# A minibinder against an archaeal HTH domain-containing protein

## The starting interface

The starting design is a 68-residue minibinder with four helices, modelled against a mostly helical surface of an HTH domain-containing protein from a Euryarchaeota archaeon.

Target sequence: MLIAKSKSESEVNKALEILIKEVNEELEKVDGLISKIDCDVSVGPFEASVSASVFIDGVEPRRKFLIGVNEKGYNRESSMKKVERRINRLLENSNGRIADSYIKIISSLPGRVYTTAILAVNEEVLEEANDVEVRRKRLKKCLELLGNDPSAINVARVAALFGVSRTMIYKDLEALGYKRD

Starting binder sequence: MKFKIKLDEEFKEVLKKALSLIRDGKGPKKAQKIIREYLRKNPEAAEAFLIIILRNDFEEALKFIDSQ

Predicted starting complex, target first:
């Protein structure tokens, strides 16, 4: 499967923001894993353009997304370090594997260097998620901490974290004695 | 590669207290209240809470929190 988008705006940051938002909205609707990205960033006299082609393989329900950053520095190293810090911060709270990346550096004037980075991330499932007994024990612990209210959890998010269908989570809740929503 | 979660000190304290109360059998209702109040005031912590609790049993969760 392929998702391909291109955005043109007055500046790279705006084009990138819109592109990433729209691609991620489509990625949420499809199963499988990102296998590759092809990207381009161009800057002309009147507009900047950002494009991405995202290739998806398989059928497993997995959370997957693009991260896009664009940072300015006074030289190549400083713009790259800003991108490094921001990317590492964005991945800090993630259980994901980088599937592919794109980086481009643009020097417009002395002391004005921009680095654009686009990363494709596939979230990994939680360890031992295929064991029904382990999965149900952990789900019960979570619900007990939340007052035994199944509406307090995001079933779609739990399913993605365990790498199982939403139907499987509803069966787990039923087996644990909780009412369906 | 193992994931990392940046936890502030207040969240670490809340999780440790709630998990210890339940593990020791000393107040499951108190633990629930503490967690629910914190998550209501700090909705951005809900993702980290979910990952920590679903990934670990009580002993592993306490050890993980201390390592962060």
């Amino acid at each position: 499967m392929l998702i391909a988008k291109s955005k043109s705006e007055s500046e790279v940051n705006k084009a990138l923001e819109i592109l990433i938002k729209e691609v991620n909205e489509e990625l949420e609707k499809v199963d499988g894993l990102i296998s590759k990205i092809d990207c381009d960033v161009s800057v002309g006299p009147f507009e900047a353009s950002v494009s991405a082609s995202v290739f998806i393989d398989g059928v497993e329900p997995r959370r997957k997304f693009l991260i896009g950053v664009n940072e300015k520095g006074y030289n190549r190293e400083s713009s790259m370090k800003k991108v490094e810090r921001r990317i590492n911060r964005l991945l800090e709270n993630s259980n994901g594997r980088i599937a592919d990346s794109y980086i481009k550096i643009i020097s417009s004037l002395p002391g004005r260097v921009y680095t654009t980075a686009i990363l494709a991330v596939n979230e990994e499932v939680l360890e031992e998620a295929n064991d029904v007994e382990v999965r149900r024990k952990r789900l019960k612990k979570c619900l007990e901490l939340l007052g035994n209210d199944p509406s307090a959890i995001n079933v779609a998010r739990v399913a993605a974290l365990f790498g199982v269908s939403r139907t499987m989570i509803y069966k787990d809740l039923e087996a644990l004695g909780y009412k369906r929503d | 590669m193992k994931f990392k979660i940046k936890l502030d000190e207040e969240f670490k304290e809340v999780l440790k207290k709630a998990l210890s109360l339940i593990r020791d059998g000393k107040g499951p209702k108190k633990a629930q209240k503490i967690i629910r109040e914190y998550l209501r005031k700090n909705p951005e912590a809900a993702e980290a809470f979910l990952i920590i609790i679903l990934r670990n049993d009580f002993e592993e969760a306490l050890k993980f929190i201390d390592s962060q």

Binder helix 3 lies across a hydrophobic patch. Its Phe49 rests on target Leu145 and Leu146, Ile51 on Leu161, Ile53 on Lys141, Cys142 and Leu145, and Leu54 on Cys142, Val158 and Phe162. From the same helix, Glu47 forms salt bridges with target Arg63 and Arg157. Binder Ile22, Gln32 and Arg36 gather around target Leu145 and Leu146, while binder Asn56 and Phe58 meet target Lys141. The binder's N-terminal loop reaches target Asn93 and Asn95.

All structures and binding changes described here come from computational prediction, with no laboratory measurement. Each trial modifies the baseline, meaning the best design so far, and is compared with it.

## Around target Lys141 and Leu145, and the binder's N-terminus

Trial 1 combines Ile5Ser in the N-terminal loop with Gln32Asp in helix 2, and predicted affinity decreases. In the baseline, Ile5 only grazes target Glu92 and Asn93, while Gln32 hydrogen-bonds to the backbone of target Glu144 and lies against Leu145 and Gly147. The variant has no reliable pose. Aspartate may be unwelcome near Glu144, but the effects of the two substitutions cannot be separated.

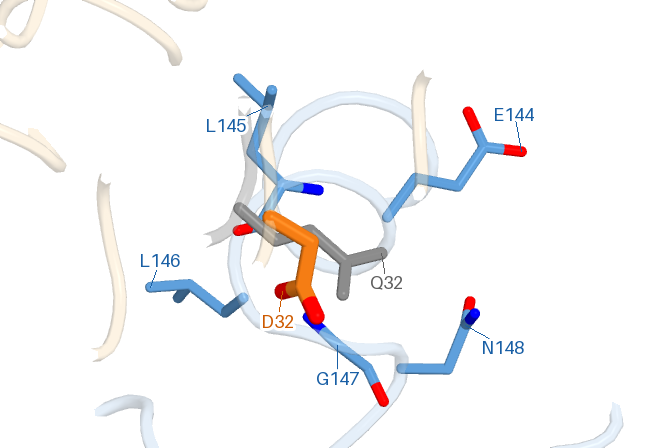
Gln32Asp, with the old side chain in gray, the new one in orange, and target Glu144 through Asn148 in blue. Here and below, any dashes link polar atoms that lie close in one sampled model; the text goes by what most predictions agree on, which may be fewer bonds.

Trial 2, Phe58Tyr in helix 4, leaves predicted affinity about the same. Phe58 leans on target Lys141, and tyrosine retains an aromatic ring that could do likewise. The variant's placement is too uncertain to confirm this, and the baseline keeps phenylalanine.

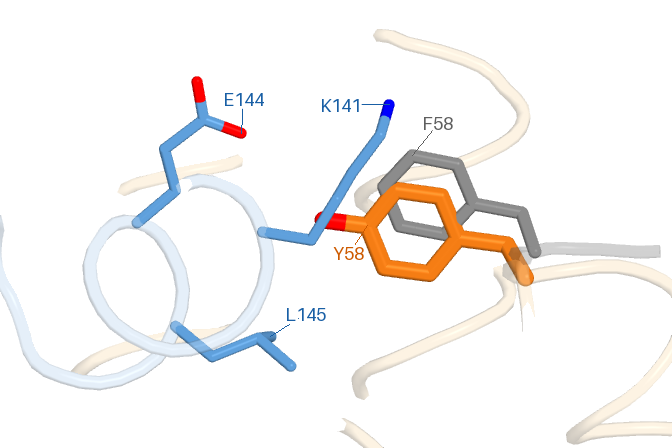
Phe58Tyr beside target Lys141, Glu144 and Leu145.

In trial 3, Met1Asn is predicted to boost binding, and it enters the baseline. The substitution puts a small polar amide in place of a hydrophobic side chain at the binder's tip. Neither residue holds a steady contact with the target, so the contacts do not explain the gain.

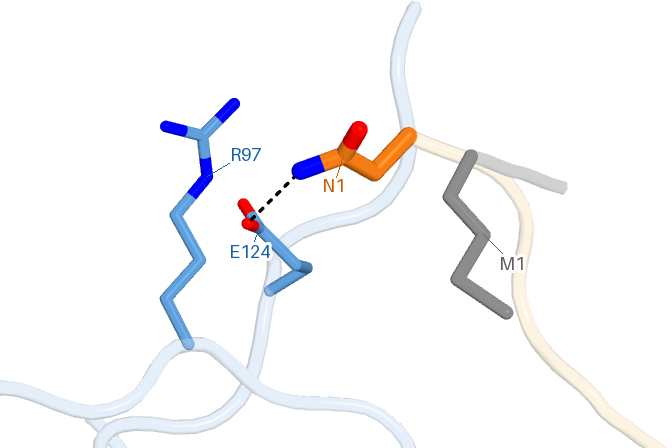
Met1Asn with target Arg97 and Glu124, the old binder superimposed on the new pose.

Trial 4 makes Leu19Tyr in helix 1, and predicted affinity decreases. Leu19 has only glancing contact with target Leu145. The variant cannot be placed with confidence, but one possibility is that the larger ring crowds the binder side chains surrounding that target leucine.

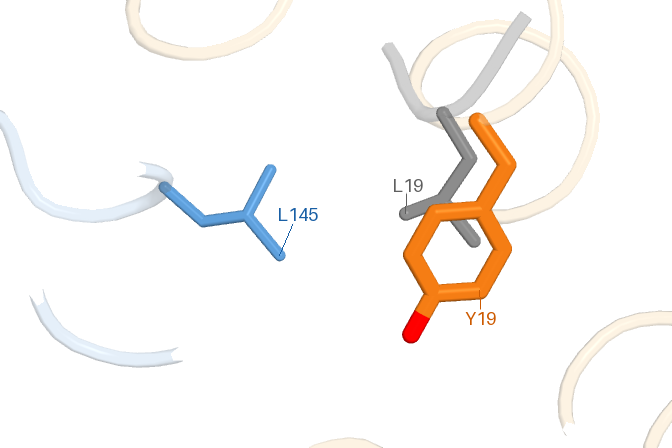
Leu19Tyr next to target Leu145.

With Phe49Gln in helix 3, trial 5 sees predicted affinity decrease sharply. The baseline's ring covers target Leu145 and Leu146, and no dependable pose emerges for the variant. A polar amide is probably a poor cover for these leucines, whose side chains offer it no hydrogen bonds.

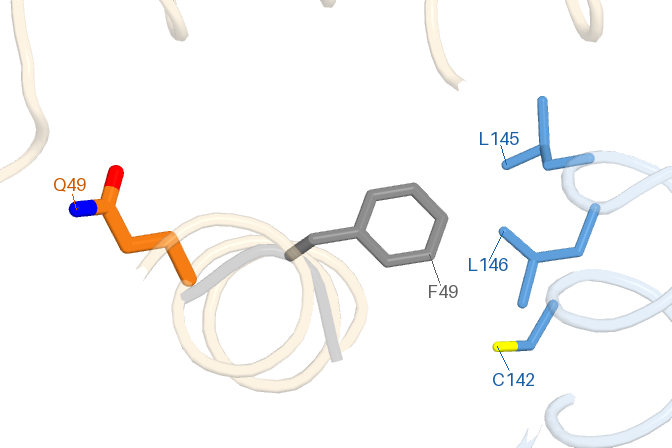
Phe49Gln overlaid on the earlier design's pose, with target Cys142, Leu145 and Leu146.

Trial 6 tests Phe49Leu, which is predicted to diminish binding greatly. The bound arrangement is again uncertain. Since leucine is nonpolar, hydrophobicity alone appears insufficient here. Taken together, the two substitutions suggest that target Leu145 and Leu146 favor the size and flat face of the phenyl ring.

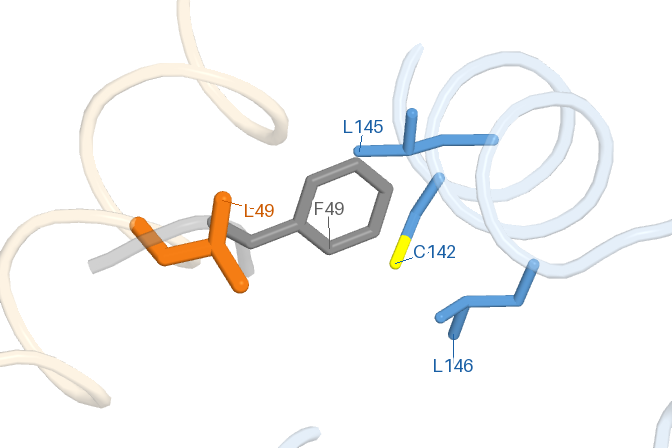
Phe49Leu facing target Cys142, Leu145 and Leu146.

Trial 7 places Asn56Leu in the loop after helix 3, and predicted affinity decreases. Asn56 has a backbone hydrogen bond to target Lys141, which leucine could in principle also make. With no trustworthy pose to inspect, a tentative explanation is that asparagine supports a turn geometry that leucine adopts less readily.

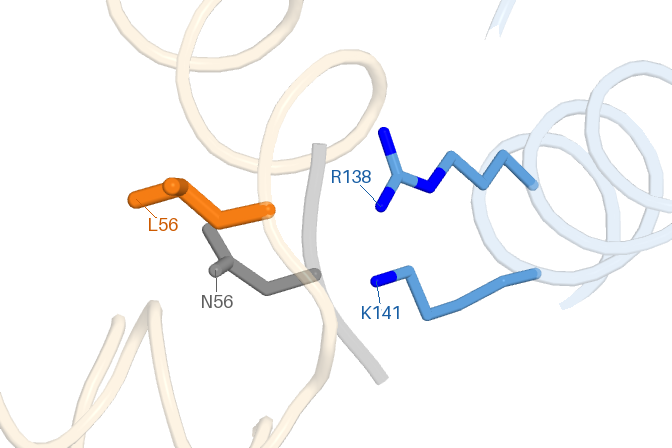
Asn56Leu near target Arg138 and Lys141.

For Asp57Glu in trial 8, predicted affinity is essentially unchanged. Asp57, in the same loop, just brushes target Lys141, whereas the longer glutamate lies against target Lys137 and forms a salt bridge with it. An exposed ion pair may gain little over interacting with water. The substitution is not carried forward.

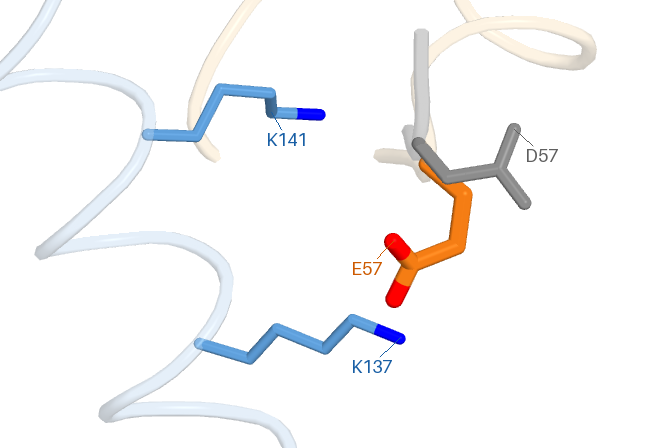
Asp57Glu with target Lys137 and Lys141.

## Target Arg157, Leu161 and their surroundings

Trial 9 introduces Glu47Gln in helix 3 and is predicted to diminish binding. Glu47 pairs with target Arg63 and Arg157, although it also sits near the like charge of target Glu123. Glutamine keeps the shape but lacks the charge. The variant's pose is unresolved, but the result suggests that attraction to the arginines outweighs the nearby repulsion.

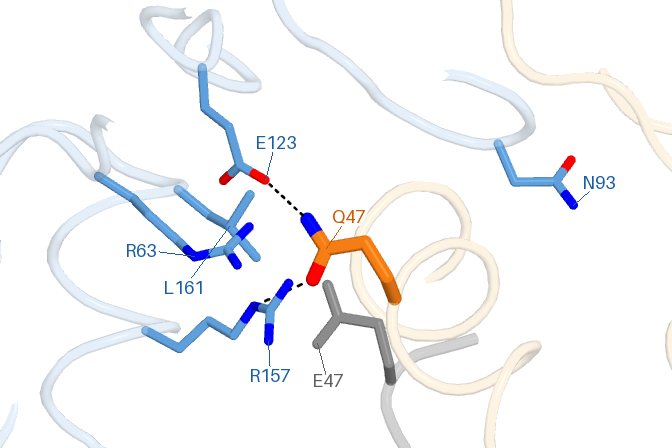
Glu47Gln among target Arg63, Asn93, Glu123, Arg157 and Leu161.

In trial 10, Ile51Met decreases predicted affinity. Ile51, a helical turn beyond Glu47, rests against target Leu161. Methionine is also hydrophobic, but it is longer and more flexible, and the variant is not confidently positioned. A compact, branched side chain may fit this spot better.

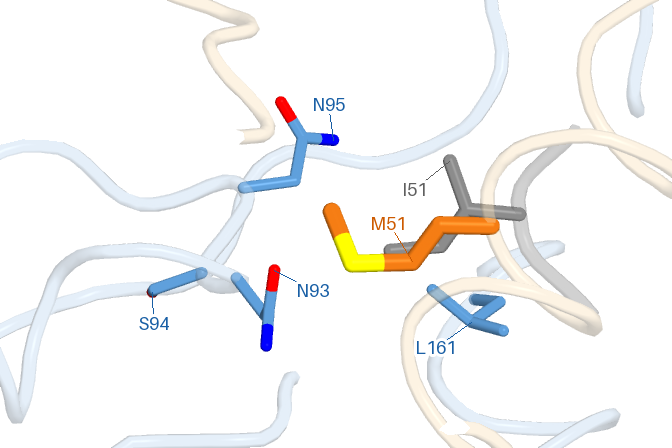
Ile51Met near target Asn93, Ser94, Asn95 and Leu161.

Trial 11, Leu54Asp, brings a large decrease in predicted affinity. Leu54 nestles among target Arg138, Cys142, Val158 and Phe162 and makes a backbone hydrogen bond to Arg138. No reliable complex is obtained with aspartate. Lost hydrophobic packing and the cost of burying a carboxylate are the likely causes, even with an arginine close by.

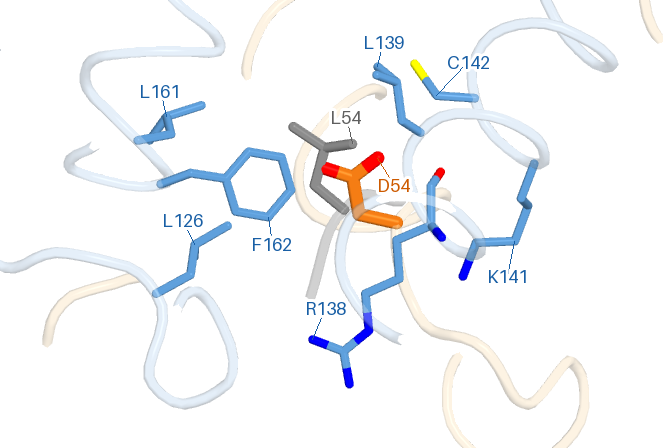
Leu54Asp overlaid on the earlier design's pose, with target residues including Arg138, Leu139, Cys142 and Phe162.

Trial 12 changes the binder's tip with Asn1Glu, which is predicted to diminish binding. Asn1 has no persistent target partner and the variant's placement is uncertain, so contacts offer no explanation. Of the three residues seen at this position, the predictions favor asparagine, which stays.

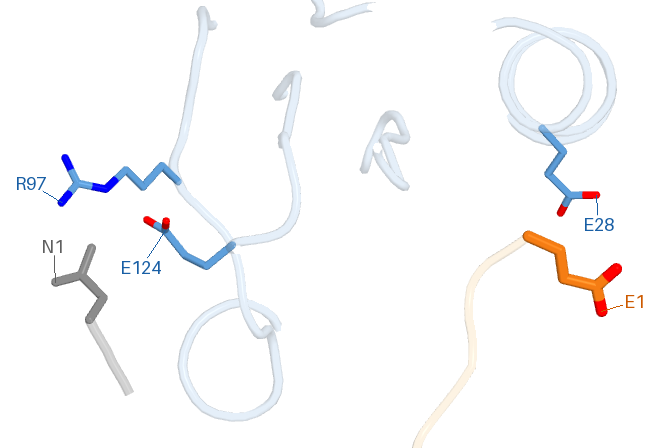
Asn1Glu overlaid on the earlier design's pose, with target Glu28, Arg97 and Glu124.

With Glu47Ile in trial 13, predicted affinity decreases steeply. Isoleucine cannot form the baseline's salt bridges to target Arg63 and Arg157, and the variant lacks a well-defined pose. The loss exceeds that seen with glutamine, plausibly because an amide can still hydrogen-bond to arginine while a hydrocarbon side chain cannot.

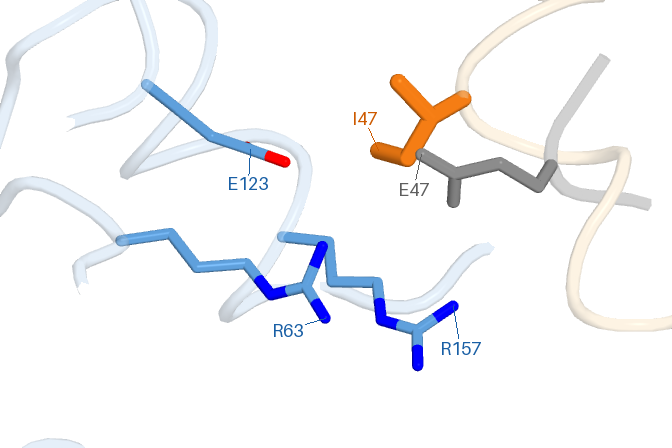
Glu47Ile beside target Arg63, Glu123 and Arg157.

Trial 14 makes Phe3Met in the N-terminal loop, and predicted affinity decreases. In the current baseline, Phe3 is tucked against target Asn95, Glu124, Val125, Leu126 and Leu161. Methionine keeps no steady contact there, and binder Leu54 also loses its packing against target Arg138. The broad, rigid ring seems to anchor the loop in a way that the flexible side chain does not.

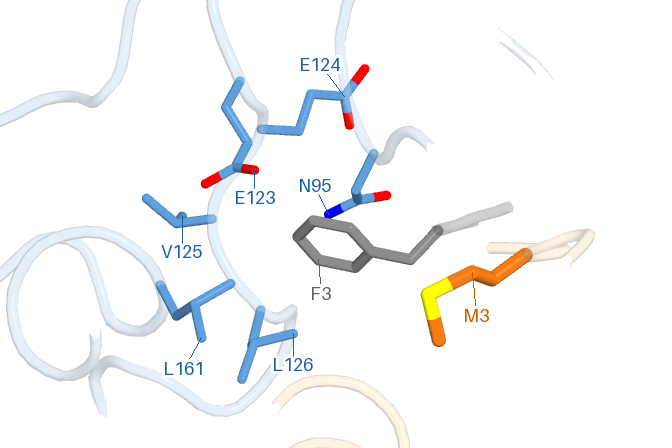
Phe3Met with target Asn95, Glu123 through Leu126, and Leu161.

## Binder helices 1 and 2

Trial 15 tests Gln32Ser, and predicted affinity increases. Serine gives up the hydrogen bond to the backbone of target Glu144 and the contact with Gly147, and sits against Leu145 and Leu146. Binder Arg36 meanwhile gains a hydrogen bond to the backbone of target Leu146 and a salt bridge with Asp149. A small, neutral residue may let helix 2 settle more snugly against the end of the target helix, which the charged aspartate of trial 1 might not allow. Ser32 joins Asn1 in the baseline.

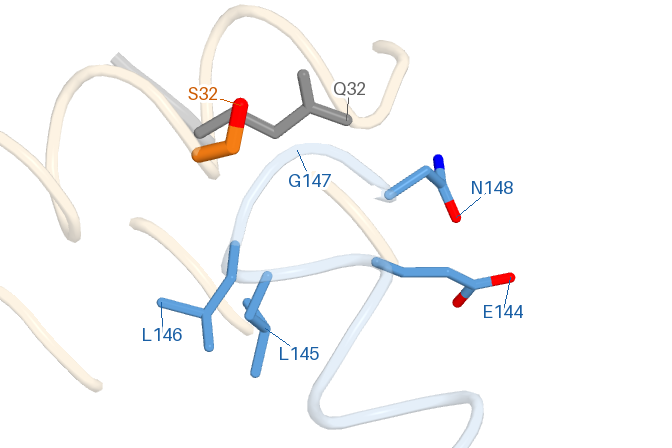
Gln32Ser alongside target Glu144 through Asn148.

In trial 16, Glu9Pro makes no appreciable difference to predicted affinity. Neither residue steadily engages the target from this position in helix 1. Proline often disrupts helices but is easier to accommodate near their start, which may be why it is tolerated. The baseline retains Glu9.

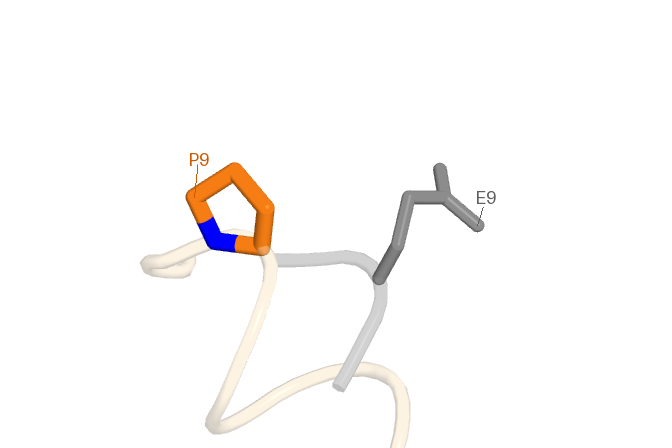
Glu9Pro, with no target residue close enough to be drawn.

## The flanks of binder helix 3

Trial 17 pairs Ala46Met with Arg55Gly, and together they are predicted to boost binding greatly. Both are carried forward. Ala46 has no steady target contact, whereas methionine lightly touches target Leu146 and Ala152. Glycine loses the packing of Arg55 against target Leu126 but keeps the backbone hydrogen bond to Arg138.

Contacts shift elsewhere too. Binder Ser32 gains hydrogen bonds to the backbone of target Leu145 and Gly147, and binder Leu54 now reaches target Leu139. In exchange, Ser32 no longer rests on target Leu146, and binder Arg36 loses its hydrogen bond to Leu146 and its salt bridge with Asp149. Adding nonpolar reach at one end of helix 3 and removing bulk at the other may reseat the binder, but neither substitution can be credited alone.

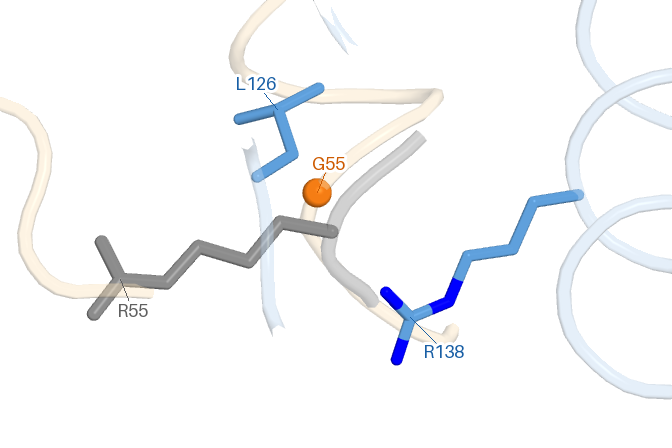
Arg55Gly with target Leu126 and Arg138.

Trial 18 introduces Ile51Glu, and predicted affinity decreases. In this baseline, Ile51 only skims target Leu126 and Leu161. Glutamate forms a salt bridge with target Arg157 but also approaches the negative charge of Glu123. Repulsion and the loss of a compact nonpolar side chain probably outweigh the new ion pair, so isoleucine stays.

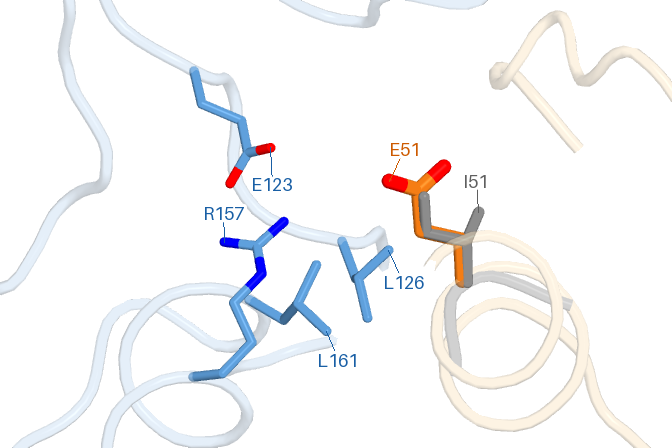
Ile51Glu among target Glu123, Leu126, Arg157 and Leu161.

## The whole interface

The best design carries Met1Asn, Gln32Ser, Ala46Met and Arg55Gly. Its predicted affinity is far higher than that of the starting design, and its interface is modelled with confidence.

Final binder sequence: NKFKIKLDEEFKEVLKKALSLIRDGKGPKKASKIIREYLRKNPEAMEAFLIIILGNDFEEALKFIDSQ

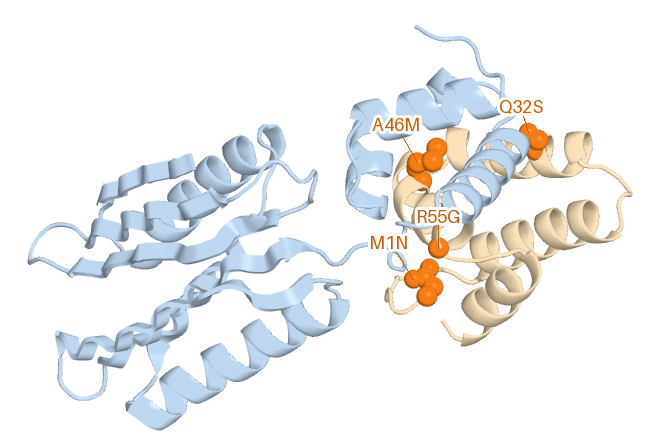
The final complex, with the target in pale blue, the binder in pale orange, and side chains that differ from the start as orange spheres.

The predictions favor a binder that covers this target's hydrophobic patch with closely fitting side chains. That means phenylalanine at binder position 49 over target Leu145 and Leu146, and leucine at 54 against target Leu139, Cys142, Val158 and Phe162. Binder Ile22 and Ile53 add to this packing, though neither is varied. Beside the patch, the predictions favor a negative charge at binder position 47 for target Arg63 and Arg157, and an aromatic ring at 3 against target Asn95, Glu124 through Leu126, and Leu161.

At the binder's edges, the preferred residues are a small, neutral serine at 32, a compact isoleucine at 51 and asparagine at 56. Met46 and Gly55 are favored as a pair, and Asn1 for reasons the contacts do not reveal.

The changes most strongly disfavored are removing the ring at 49, putting an acidic residue at 54 and making 47 hydrophobic. Tyrosine at 19 and methionine at 3 or 51 also diminish predicted binding. A new salt bridge is not enough to justify a substitution, since those formed from positions 51 and 57 bring no increase in predicted affinity.